# Fitting a minibinder to a peptidase M13 domain

A phenylalanine on one of the target's helices sat at the heart of this site, surrounded by a largely nonpolar groove, with an exposed strand nearby. The target was a eukaryotic peptidase M13 C-terminal domain-containing protein, and the binder was an 85-residue miniprotein. All structures and outcomes here were computed, and none was confirmed by experiment.

Target sequence: MNQIVFPAAILQKPLFDGLFDASQNFGAIGMVIGHEITHGFDNYGRKLDGDGNLNPWWSNATKTAFNTKSQCFSDQYSNFVVMSEETGAELGNINGQISLGETIADNGGLKTSFRAYHDYLKKFPSQYTEEAGDKLFYLSFAQSWCSKNTDDYLLWKMRKQHPPNRFRVIGALQNDAKFARVFQCPTDSYMNPSEKCLLWE

Starting binder: MDLDDYNLLLHFEDGTLTLTFTYDKDGSEFTFTFDIDDDDDDDDSEVELIIIIIFIFSQILRFFQGQTPEEVDEELKEFFERLRI

The binder's first helix lay across that phenylalanine, target Phe26, while its first strand paired with the target's strand through backbone hydrogen bonds. Its second helix reached target Lys123 and Phe124. Each mutant was made from, and compared with, the running best, initially this starting design. All edits were in the binder.

## The groove and its flanks

The first mutant was Leu3→Ile/Ile51→Phe. Leu3, in a loop, touched target Ala8 and Leu11, while Ile51, on the first helix, met target Phe26, Ala116, Asp119 and Tyr120. In the prediction, this variant behaved as a severely compromised binder. Ile3 kept its partners, but Phe51 left target Phe26 and Ala116 and reached toward Lys123 and Phe124. The ring may have been too large for the groove, although neither edit was tested alone.

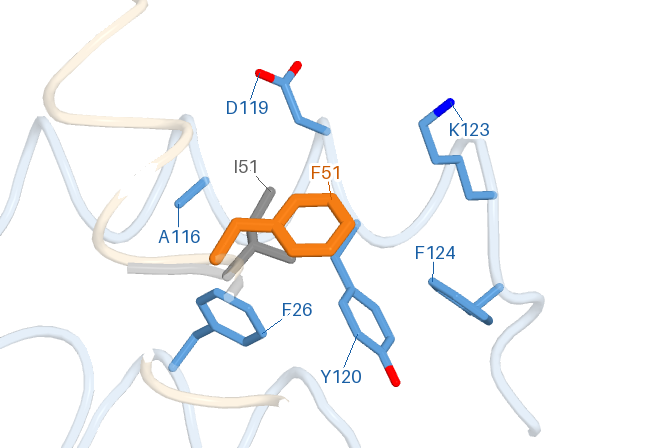
Ile51→Phe, with the old side chain in gray, the new one in orange and target residues, including Phe26, Ala116 and Phe124, in blue. Dashes in these pictures mark polar contacts in a single prediction; some don't hold up in repeat predictions, and the text doesn't count them.

Leu3→Val/Phe79→Val shrank both the leucine beside target Ala8 and Leu11 and a second-helix ring that rested against target Phe124. With these edits, the binder was expected to bind far less tightly. Val3 lost target Leu11, and Val79 made no lasting contact. Binder Phe55 picked up target Tyr120 and Phe124, but that apparently did not make up for the lost nonpolar cover.

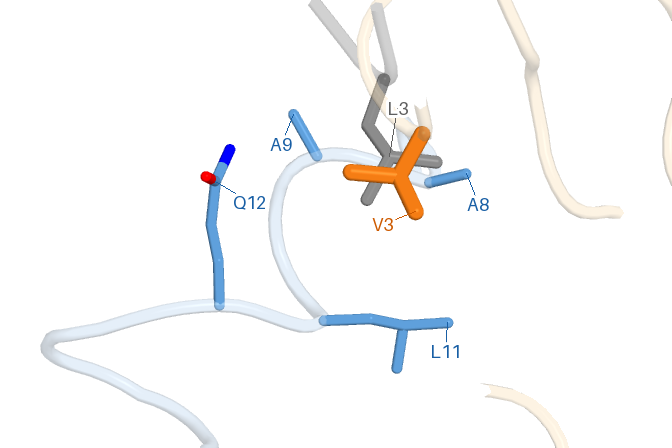
Leu3→Val beside target Ala8, Ala9, Leu11 and Gln12.

Glu46→Ile replaced a first-helix acid that leaned on target Ile37. The variant's predicted affinity decreased. Ile46 still touched that residue, so the contacts did not explain the drop. With target Lys47 nearby, a negative charge may have suited this spot.

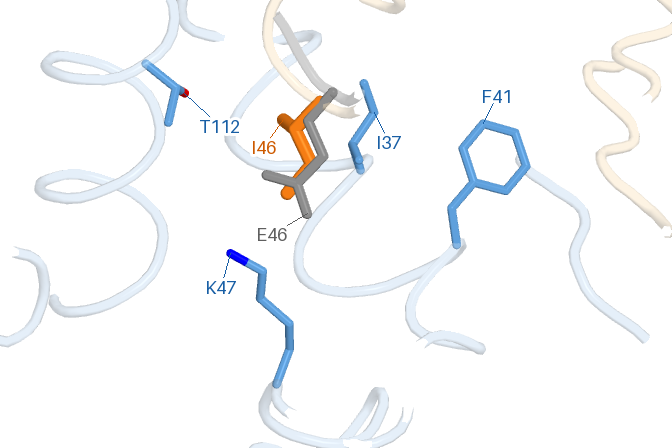
Glu46→Ile near target Ile37, Phe41, Lys47 and Thr112.

The binder was next altered by Leu8→Phe/Glu46→Asp. Leu8, on the first strand, bonded to the backbone of target Phe6 and touched Phe6, Ala8 and Leu11; Glu46 lay against target Ile37. The modelled grip loosened. Phe8 kept the same partners, and Asp46 even added a hydrogen bond to target Asn43 and a salt bridge to target Lys47. Either edit could have been responsible, and the new polar contacts did not guarantee a gain.

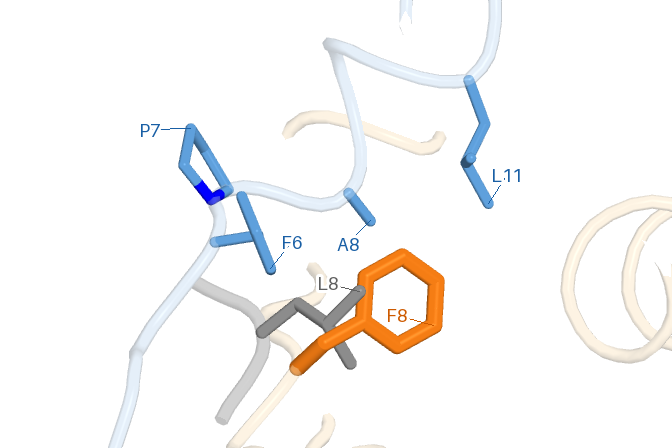
Leu8→Phe against target Phe6, Pro7, Ala8 and Leu11.

## Along the first helix and the paired strand

Leu61→Thr changed a first-helix residue that touched Phe16, in a target loop. The edit raised predicted affinity, and this mutant became the running best. Thr61 still met target Phe16, leaving the cause unclear. A smaller, partly polar side chain may have sat more comfortably at the edge of the site.

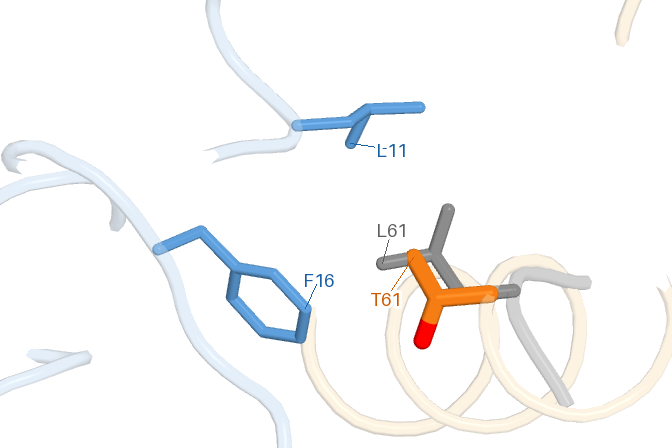
Leu61→Thr beside target Leu11 and Phe16.

Phe12→Leu/Val47→Ala followed. Phe12, on the first strand, made a backbone hydrogen bond to target Asn2, and Val47, on the first helix, touched target Arg115, Ala116 and Asp119. This variant was modelled as an improved binder, and both edits joined Thr61 in the running best. Leu12 kept the backbone bond and gained target Phe41, while Ala47 touched only Ala116. The new nonpolar contact might have helped, as might less bulk beside charged residues, but the two effects were not separated.

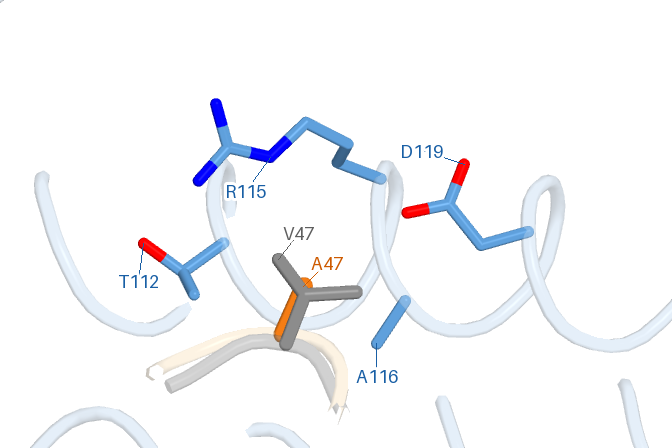
Val47→Ala facing target Thr112, Arg115, Ala116 and Asp119.

## Around target Phe26 and Ile37

Ile50→Val/Arg62→Lys made two conservative changes in the first helix. Ile50 sat in the groove against target Phe26, Gly34, Thr112, Ser113 and Ala116, whereas Arg62 had no stable partner. With these edits, the binder was expected to bind about as tightly, and the running best stayed. Val50 retained only target Phe26 and Ala116, which perhaps were the contacts that mattered. Lys62 did not engage the target either.

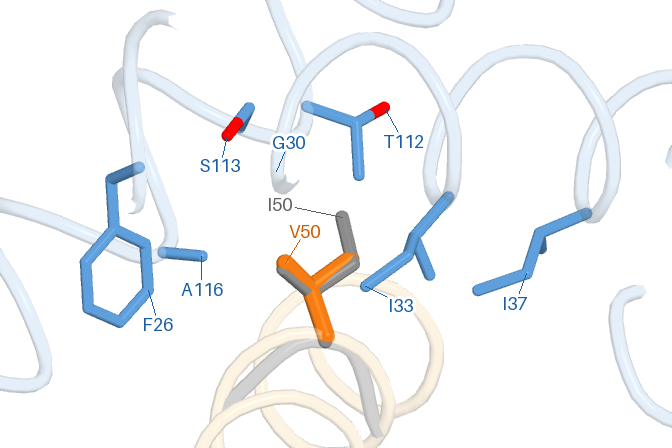
Ile50→Val among target Phe26, Thr112, Ser113 and Ala116.

Ile50→Val/Ile51→Leu edited adjacent groove residues, both of which touched target Phe26 and Ala116. Predicted affinity decreased sharply. Val50 held those partners and added target Gly30, but Leu51 lost Ala116, and binder Ile54 lost target Asn25. Since valine had just been tolerated, suspicion fell on the leucine.

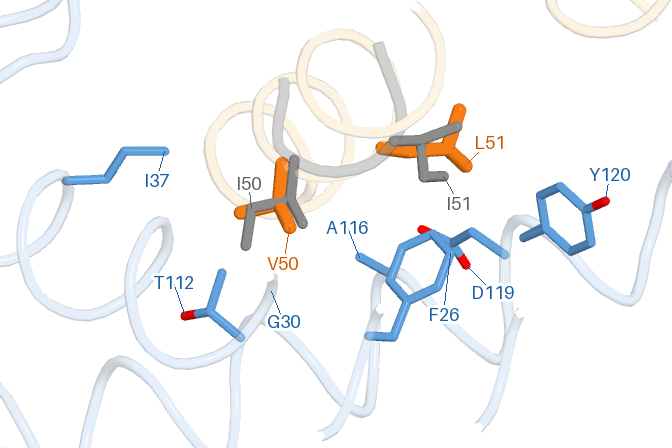
Ile50→Val/Ile51→Leu near target Phe26, Ala116, Asp119 and Tyr120.

Ile50→Val was then made alone, taking one methyl group from the side chain that spanned target Phe26 to Thr112. The computed grip stayed about as it was, and the edit was not kept. Val50 again gave up target Gly34, Thr112 and Ser113, suggesting that this extra reach added little.

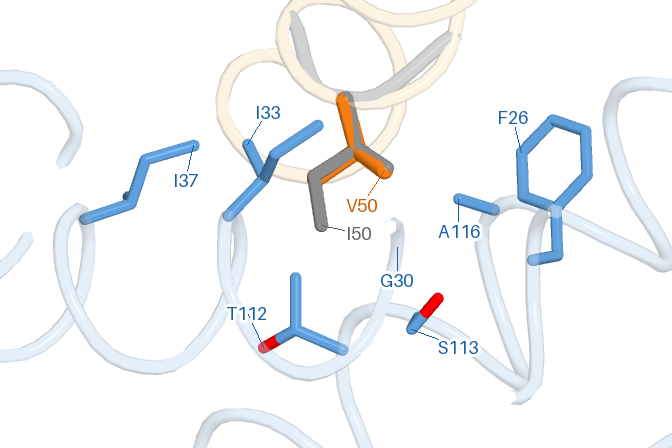
Ile50→Val with target Phe26, Ile33, Thr112 and Ala116.

Ile51→Leu, also alone, rearranged the side chain lying against target Phe26, Ala116, Asp119 and Tyr120. It greatly lowered predicted affinity. Leu51 lost only target Ala116 from that set. Leucine is the same size as isoleucine but branches farther from the backbone, so shape probably mattered here. Phenylalanine at this position had lost the same alanine.

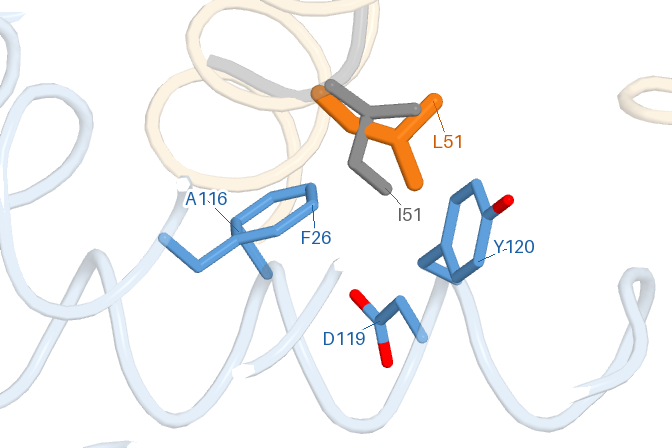
Ile51→Leu among target Phe26, Ala116, Asp119 and Tyr120.

Glu46→Ile returned on the updated running best, where the glutamate still rested against target Ile37. The variant was predicted to be a much weaker binder. Ile46 added target Tyr44 and Thr112, but farther away binder Asp4 lost its hydrogen bond to target Gln12, and binder Phe21 lost target Leu11. The branched side chain may have shifted the binder's seating. On both backgrounds, a greasier residue here had fared worse.

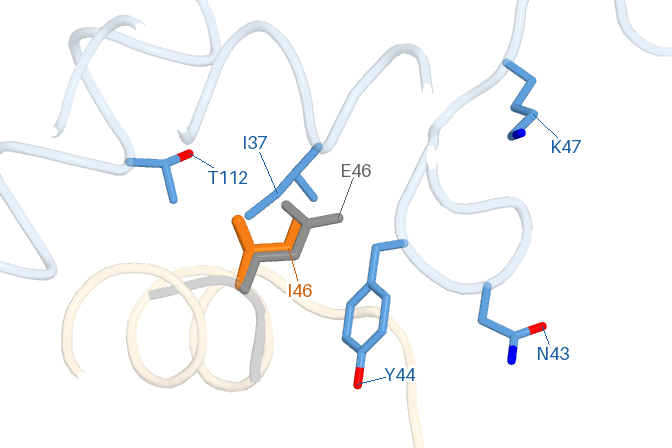
Glu46→Ile near target Ile37, Tyr44, Lys47 and Thr112.

Leu49→Met/Ile50→Val combined the groove valine with an edit to its helical neighbour, which touched target Ile37 and Phe41. With this pair, the binder was expected to bind about as tightly, so neither edit was carried forward. Met49 kept both partners, and Val50 again held target Phe26 and Ala116. A flexible nonpolar chain seemed an adequate substitute for leucine.

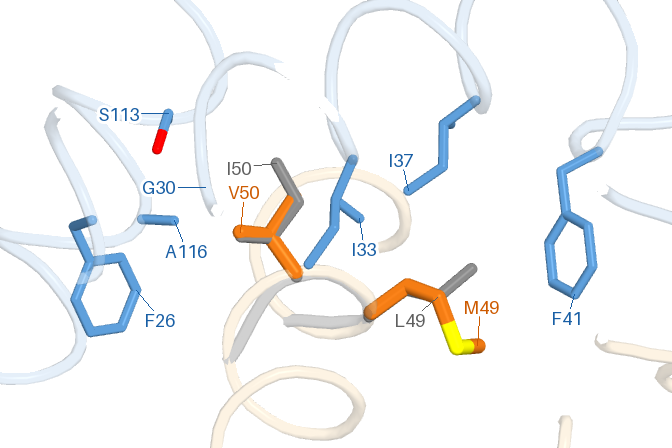
Leu49→Met/Ile50→Val beside target Phe26, Ile37, Phe41 and Ala116.

## Loops and the rim of the site

Asp43→Glu lengthened an acid in a binder loop that only grazed target Arg115. Predicted affinity was maintained, and the running best stood. Glu43 found no lasting partner, consistent with a position that contributed little.

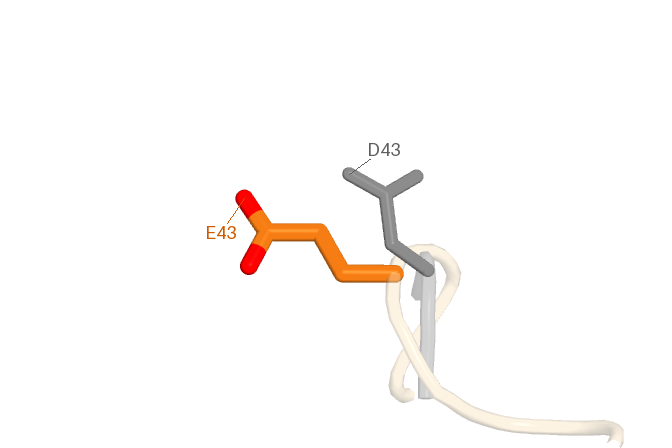
Asp43→Glu, with no target residue close enough to be drawn.

Tyr6→Lys/Asp40→Asn altered a first-strand residue bonded to the backbone of target Ala8 and a loop residue that brushed target Arg46. The modelled grip loosened. Both interactions survived, but binder Asp4 lost target Gln12, and binder Phe21 lost target Leu11. Tyrosine may have steadied the strand, or the acid may have been drawn to the arginine; this pair could not distinguish the two.

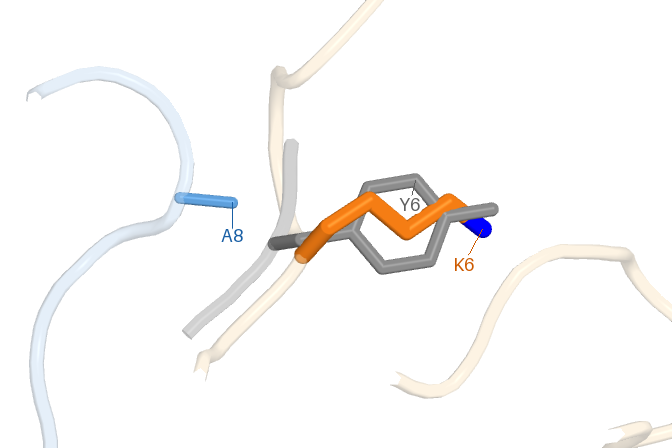
Tyr6→Lys next to target Ala8.

Leu3→Pro/Ile54→Val changed the loop leucine against target Ala8 and Leu11 and a first-helix residue against target Asn25, Phe26, Ile29 and Ile33. Together the edits cut predicted affinity steeply. Pro3 kept only Ala8 and Val54 only Phe26, while binder Asp4 and Phe21 lost their target partners. Contact thinned in both regions, and either loss could have driven the result.

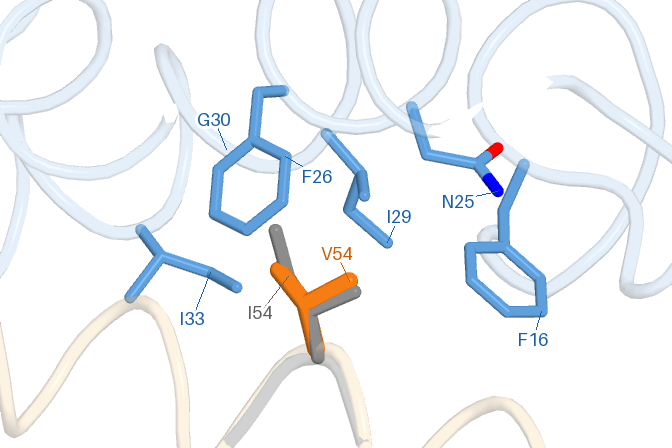
Ile54→Val among target Asn25, Phe26, Ile29 and Ile33.

Ser58→Val enlarged a first-helix residue that just skimmed target Phe16 and Gly18. In the model, the variant behaved as a compromised binder. Val58 made fuller contact with both, while binder Arg82 lost target Lys123. As with Thr61, a small polar side chain may have fitted this target loop better.

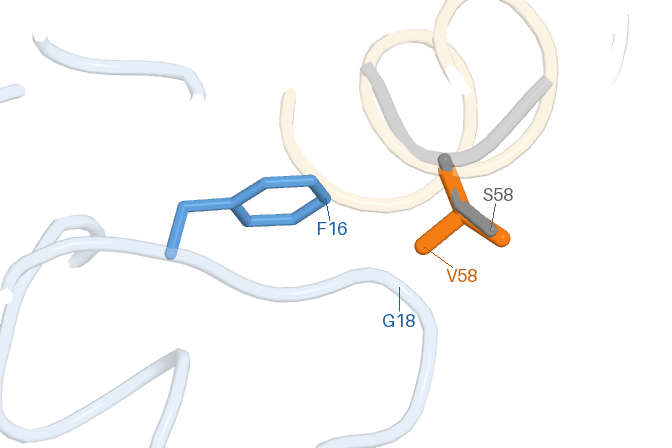
Ser58→Val beside target Phe16 and Gly18.

Asp41→Glu/Arg82→His edited a loop acid at the fringe of target Arg46 and a second-helix arginine lying along target Lys123 and Phe124. With these edits, the binder was expected to bind less tightly. Glu41 only grazed target Asn43, and His82 kept Phe124 but not Lys123. Shorter reach might have contributed, although some neutral mutants had lost that lysine contact too.

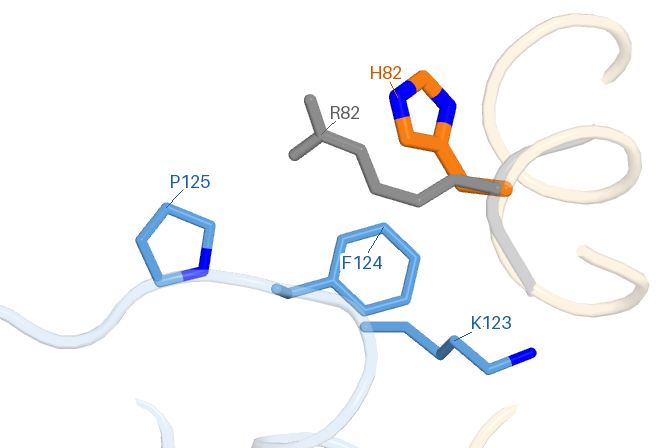
Arg82→His near target Lys123, Phe124 and Pro125.

Ser45→Gln lengthened a first-helix residue with no regular target partner. Predicted affinity decreased. Gln45 formed a hydrogen bond to target Asn43, but binder Asp4, Phe21 and Arg82 lost target Gln12, Leu11 and Lys123, respectively. The local gain may have come at the cost of the overall fit.

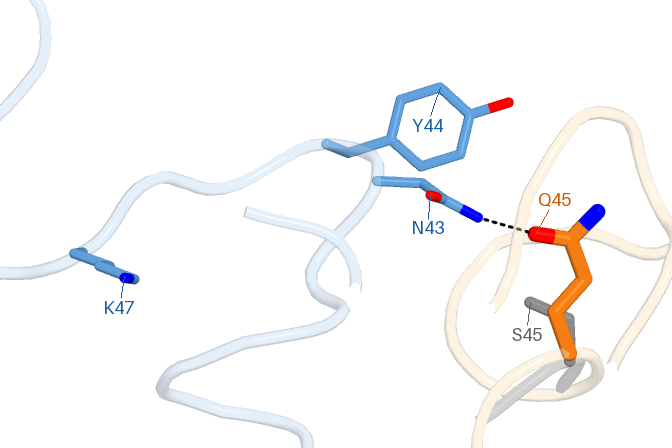
Ser45→Gln near target Asn43, Tyr44 and Lys47.

## What the target wants from a binder

The best design overall carried Phe12→Leu/Val47→Ala/Leu61→Thr. It was predicted to bind far better than the start, with a confidently modelled interface.

Final binder: MDLDDYNLLLHLEDGTLTLTFTYDKDGSEFTFTFDIDDDDDDDDSEAELIIIIIFIFSQITRFFQGQTPEEVDEELKEFFERLRI

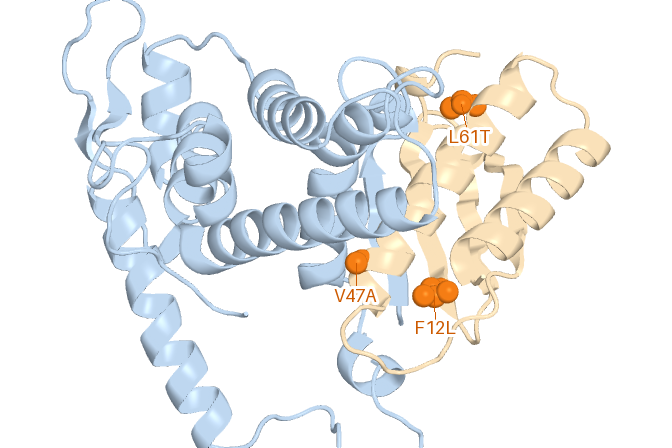
The final complex, with the target in pale blue, the binder in pale orange and side chains that differ from the start as orange spheres.

The predictions favored a nonpolar helical face over target Phe26, formed by binder positions 50, 51, 54 and 57, alongside backbone pairing through binder positions 6, 8, 10 and 12. Position 51 showed a clear preference for isoleucine, which reached target Ala116 where leucine and phenylalanine did not. Position 50 accepted isoleucine or valine, and position 49 leucine or methionine. Paired edits gave weaker grounds for keeping the nonpolar reach of binder Leu3, Ile54 and Phe79.

At the margins, the predictions favored small polar residues in the binder, with serine at 45 and 58 and threonine at 61, plus Leu12 and Ala47 as a pair. They argued against reshaping Ile51, replacing Glu46 with isoleucine, or enlarging rim residues merely to add contacts.